# Fitting a minibinder to a NifU N-terminal domain protein

The starting design is a helical minibinder of 67 residues with no reliably predicted position on its target, a NifU N-terminal domain-containing protein from Actinomycetota.

Target sequence, possibly a single domain: MDKLSIRIEETPNPNAHRYVLNRQVQEEAKGRFFAADDQPDEPLVLALVQVDGVTNVLLLPNSVTVNKDNERDWKAVDDATLAVIEDHFT

Starting binder: DEEEALALLKKFAKEKGVSKEIALDMFRKIVRRAKERGDASDYKNIAQSVMNLIVEIREARKEEEKQ

All structures and binding effects here are computed predictions, not measurements. Each round alters the parent, the best design so far. Residues belong to the binder unless labelled as the target's.

## The end of helix 2

Round 1 makes R37K, at an arginine with no assignable contacts. Predicted affinity moves upward, and this variant becomes the parent. The binder now has a defined position, with K37 forming a salt bridge to target D69. Arginine is also positive, so charge alone cannot explain the gain.

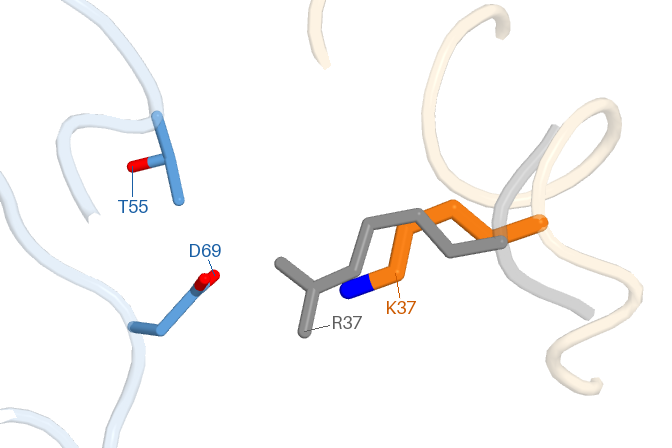
R37K near target T55 and D69, with the old side chain gray, the new one orange and target residues blue. Here and below, any dashes link polar atoms that lie close in one sampled model; the discussion ignores those that don't recur across predictions.

## Where the helices meet the target's strands

Round 2 tries L53W in helix 3, where leucine rests against target F33 and L58. The modelled grip loosens, and the parent stays. The binder can no longer be placed reliably, perhaps because tryptophan is too bulky here.

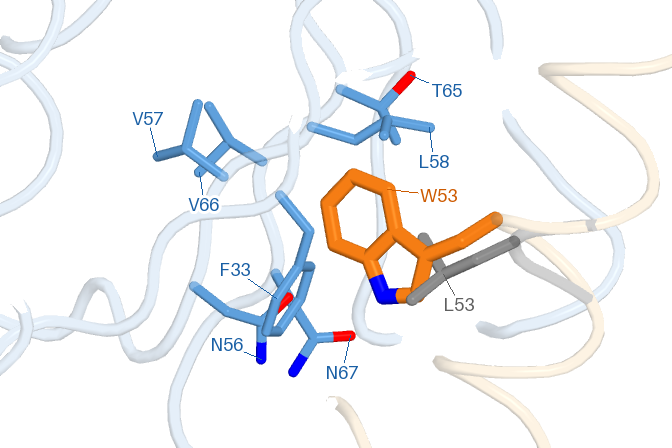
L53W among target F33, N56, L58 and T65.

Round 3 makes I57T, at an isoleucine touching target G31, L58 and L60. This variant is expected to bind far more weakly and is dropped. No dependable arrangement emerges; the smaller, polar threonine probably covers the two leucines poorly.

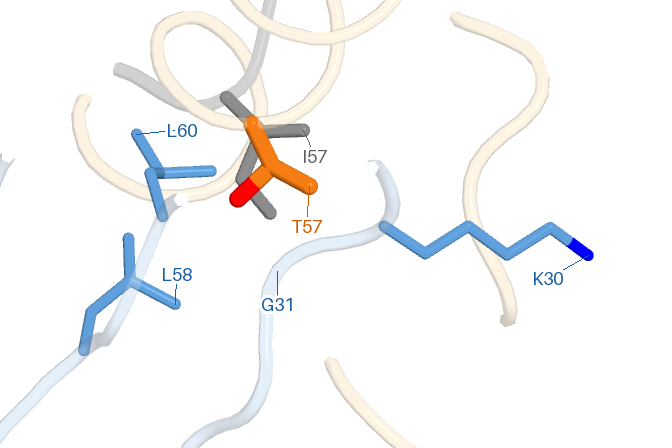
I57T beside target K30, G31, L58 and L60.

Round 4 tests M26L in helix 2, where methionine lies against target F33. Introducing it is predicted to lower binding sharply, so methionine stays. The binder's placement becomes uncertain. Both side chains are hydrophobic, which suggests that methionine's flexible, unbranched shape matters.

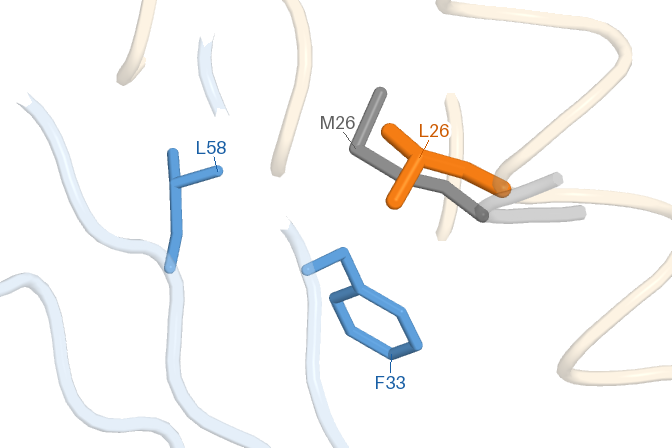
M26L near target F33 and L58.

Round 5 combines K29F, E56K and I57E. K29 touches target F33, hydrogen-bonds to its backbone and pairs with target D38. E56 pairs with target R18, while I57 covers target G31, L58 and L60. The prediction is a far poorer binder, and all three are discarded. No clear complex forms in the model. Removing salt bridges and putting charge against leucines could each hurt, but their effects cannot be separated.

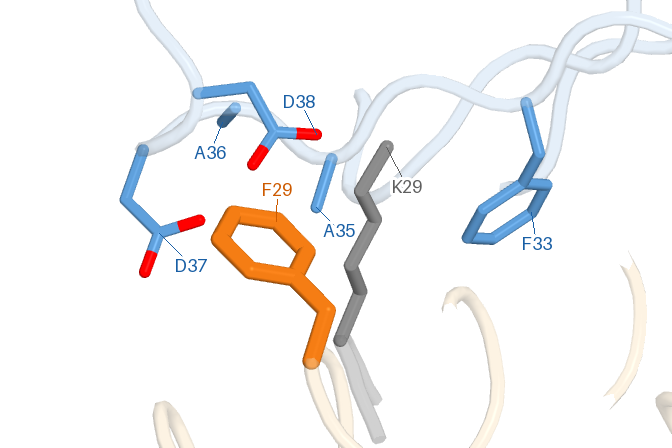
K29F, laid onto the parent's pose, near target F33, A35 and D38.

## Polar contacts along both helices

Round 6 makes E56Q, at the glutamate paired with target R18. Computed affinity rises, and the change is kept. Q56 sits against target T65 and hydrogen-bonds to it. Elsewhere, K29 reaches target A35, R33 pairs with target D69 and R61 meets target K30, suggesting that the whole binder settles differently.

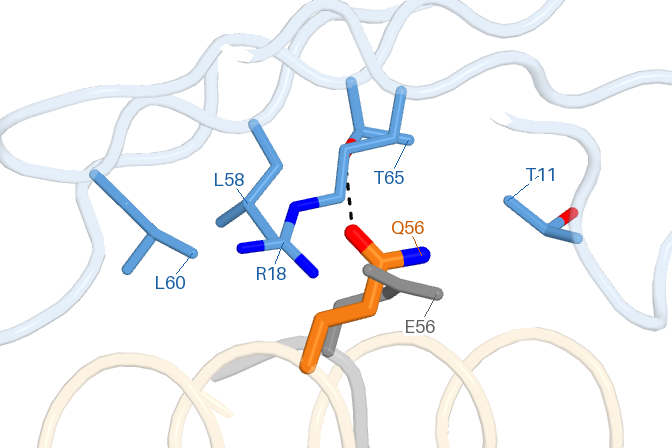
E56Q near target R18, L58 and T65.

Round 7 tries R33V, where arginine touches target T55 and bridges to target D69. The predicted grip tightens, giving a new parent. Valine only grazes target A35, A36, D37 and T55, and R61 leaves target K30. These contacts do not explain the improvement, though a compact side chain may be easier to accommodate.

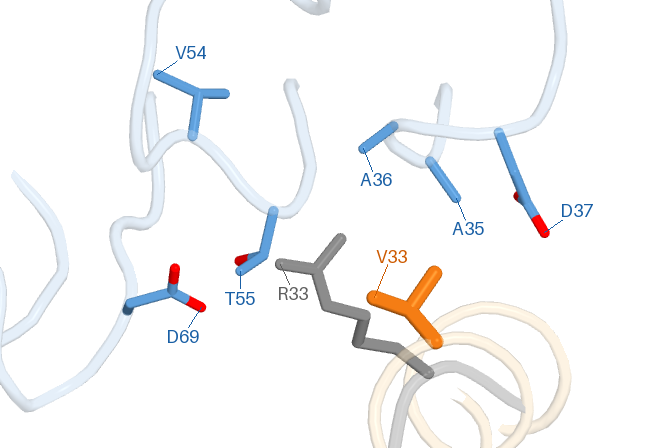
R33V among target A35, A36, D37, T55 and D69.

Round 8 makes N52Q, at an asparagine brushing target loop residues P12 and N13. Binding is expected to be about on par with the parent, which stays. Glutamine packs against both and hydrogen-bonds to the backbone of target N13. The cost of ordering a longer side chain may offset those contacts.

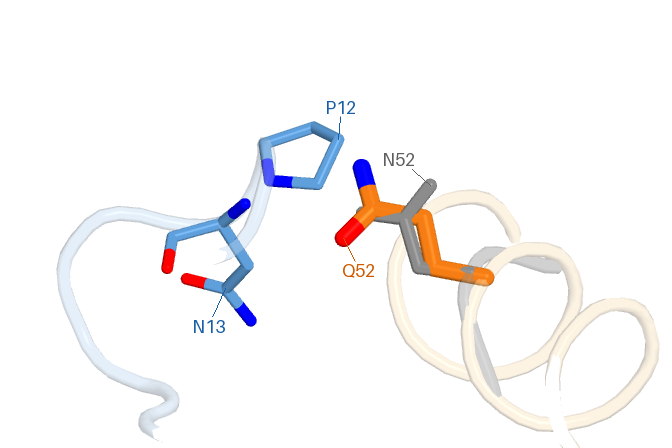
N52Q beside target P12 and N13.

Round 9 combines E36K, K37R and I46V. E36 lies near the similarly charged target D37, K37 pairs with target D69, and I46 has no lasting target contact. The model favors this binder, and all three carry forward. K36 forms a salt bridge with target D37, which R32 now touches too. R37 keeps the bridge to target D69 and hydrogen-bonds to the backbone of target V54. V46 stays clear, while D39 comes unfavorably near target D69. Turning repulsion into attraction at position 36 is a plausible reason, but it is not tested alone.

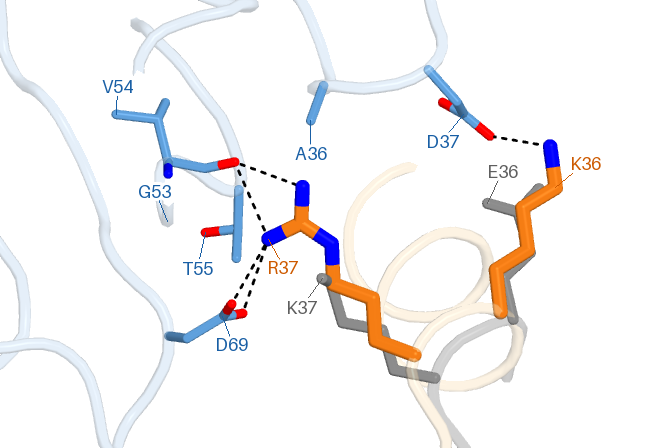
K37R and E36K near target D37, V54 and D69.

Round 10 brings I22H, N45Q, N52D and R58H. I22 skims target K30, N52 skims target P12 and N13, and the other two have no consistent partner. Predicted affinity moves upward, and the set is kept. H22 hydrogen-bonds to the backbone of target G31, while contacts at the other three positions are unchanged. K29 loses its backbone bond to target F33, and R32 its packing against target D37. The histidine may help, but the credit belongs to the group.

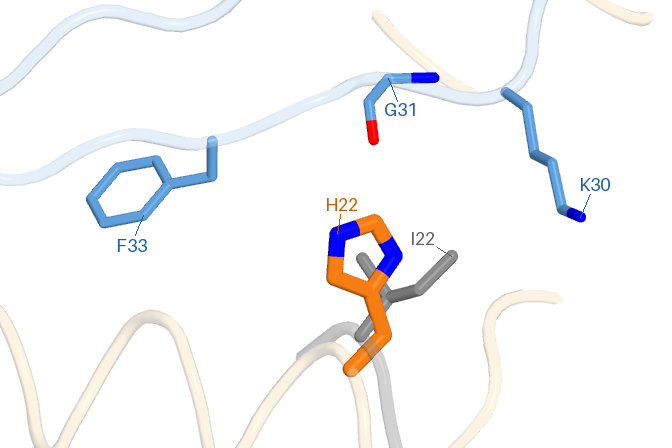
I22H near target K30, G31 and F33.

## The acidic loop and the far end of helix 3

Round 11 tests K29Y, where lysine lies across target F33 and A35 and pairs with target D38. The modelled grip loosens greatly, so lysine stays. The variant has no trustworthy placement. As with phenylalanine earlier, a ring probably cannot replace a slender chain ending in a positive charge.

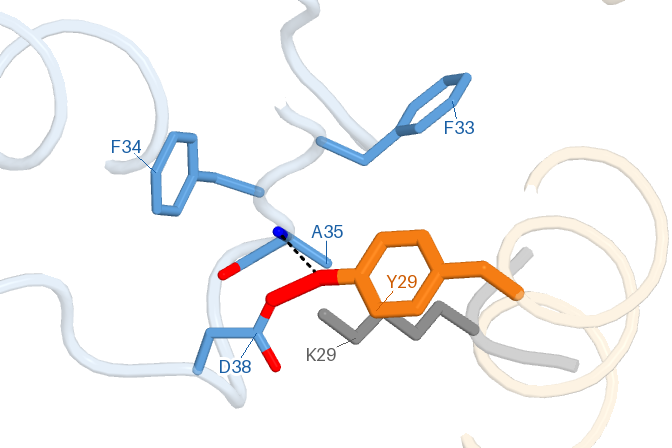
K29Y near target F33, A35 and D38.

Round 12 makes A60P, at an alanine against target L60. Much weaker binding is expected, and the change is dropped. Proline makes no lasting target contact. V33 gains target A36, but K29 loses its bridge to target D38, and packing is lost between R37 and target D69 and between L53 and target T65. Proline lacks the backbone hydrogen that helices use, so it probably distorts helix 3 and shifts the interface.

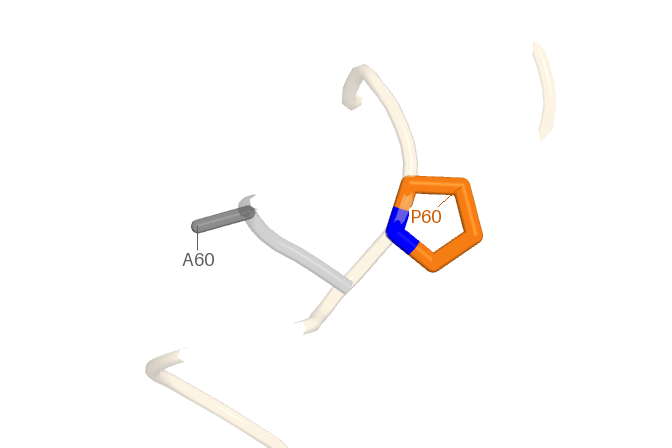
A60P, with the old binder laid onto the new pose and no target residue close enough to draw.

Round 13 tries R32E, at an arginine bridging to target D37 and D38. Introducing it lowers predicted binding, and the parent stands. Glutamate only brushes target D37. I30 and V33 pick up contacts, while S49 loses its hydrogen bond to target N13 and R61 leaves target A29. A negative charge likely suits this acidic loop poorly.

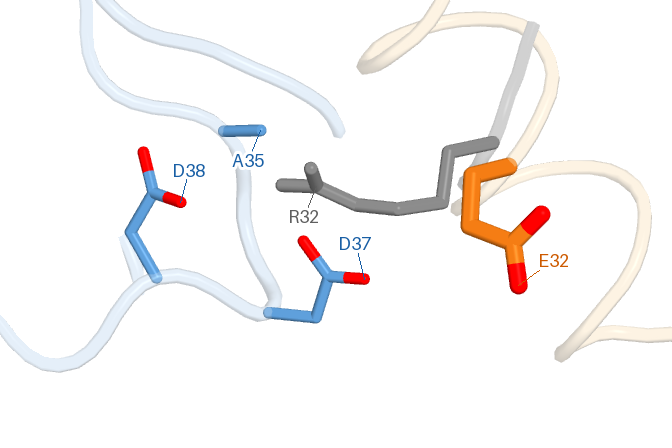
R32E beside target A35, D37 and D38.

## Along helix 3 and back to helix 2

Round 14 makes K44M, at a lysine with no regular target contact. The prediction is a better binder, which becomes the parent. Methionine also stays off the target, but I57 shifts from target G31 to target K30, and A60 gains target A29. The effect is presumably indirect.

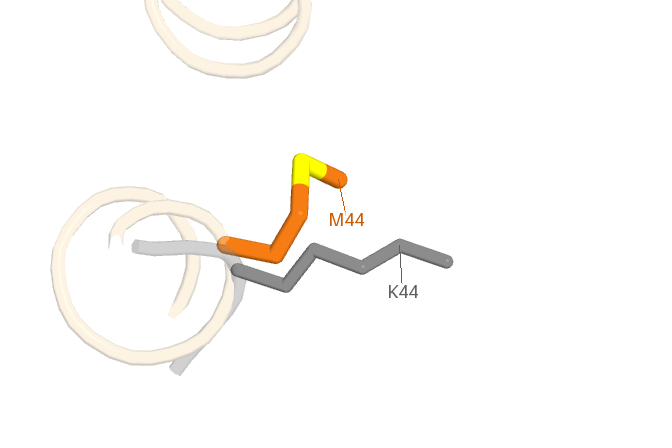
K44M, with no target residue close enough to draw.

Round 15 combines L53F, Q56E and E64R. L53 touches target F33, L58 and T65, Q56 hydrogen-bonds to target T65, and E64 rests on target A29. Computed affinity falls steeply, and none is kept. F53 retains leucine's partners. E56 keeps the hydrogen bond and adds target R18 and L58, while R64 reaches target P61 and the backbone of target E27. A60 and R61 both lose target A29. The contacts hardly explain so large a fall, although earlier rounds also disfavor an aromatic ring at position 53 and glutamate at 56.

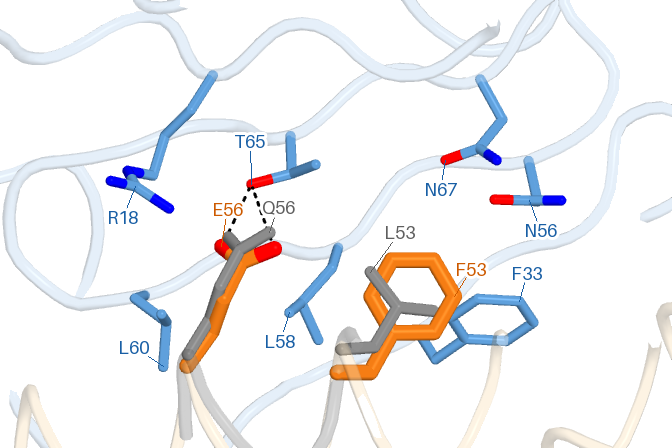
Q56E and L53F near target R18, F33, L58 and T65.

Round 16 joins M26L, R37K and E64A. M26 touches target F33, R37 engages target V54 and D69, and E64 touches target A29. The predicted grip loosens greatly, and the parent remains. The binder again lacks a dependable position. M26L is the leading suspect, having done the same alone.

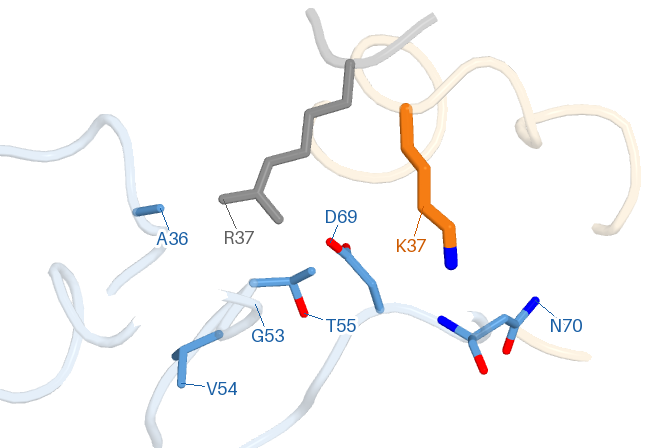
R37K near target V54, T55 and D69.

Round 17 makes R37N, at the arginine bonded to target D69 and the backbone of target V54. Expected binding is about level with the parent, which is retained. Asparagine has no lasting target contact, but D39 no longer sits near target D69. Lost attraction and relieved repulsion may roughly cancel.

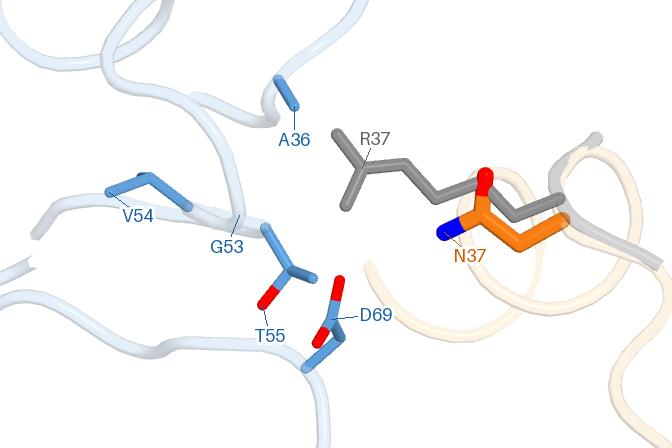
R37N near target G53, V54, T55 and D69.

## The whole interface

The best design comes from round 14 and is predicted to bind far better than the start. It carries I22H, R33V, E36K, K44M, N45Q, I46V, N52D, E56Q and R58H, with position 37 back to arginine.

Final binder: DEEEALALLKKFAKEKGVSKEHALDMFRKIVRVAKKRGDASDYMQVAQSVMDLIVQIHEARKEEEKQ

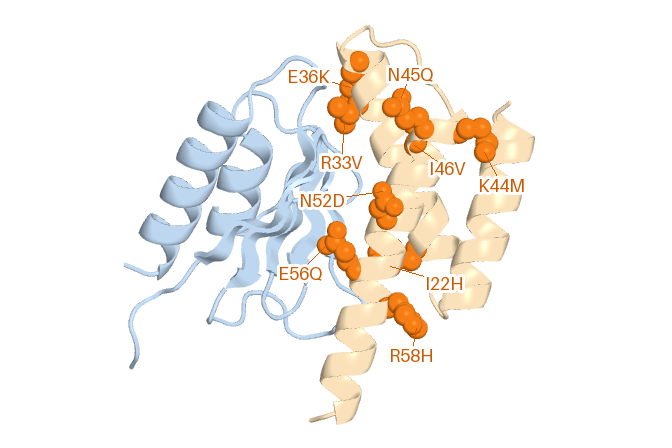
The final complex, with the target pale blue, the binder pale orange and side chains that differ from the start as orange spheres.

The predictions favor a closely fitted hydrophobic center, with M26, I30, L53, I57 and A60 covering target F33, L58 and L60. Beside it they favor neutral Q56 against target T65, compact V33 against target T55, and positive K29, R32 and K36 facing target D37 and D38. R37 pairs with target D69 but appears dispensable in this design.

They argue against leucine at position 26, aromatic rings at 29 or 53, negative charge at 32, polar side chains at 57 and proline at 60. Fit and charge matching appear to matter more than simply adding contacts.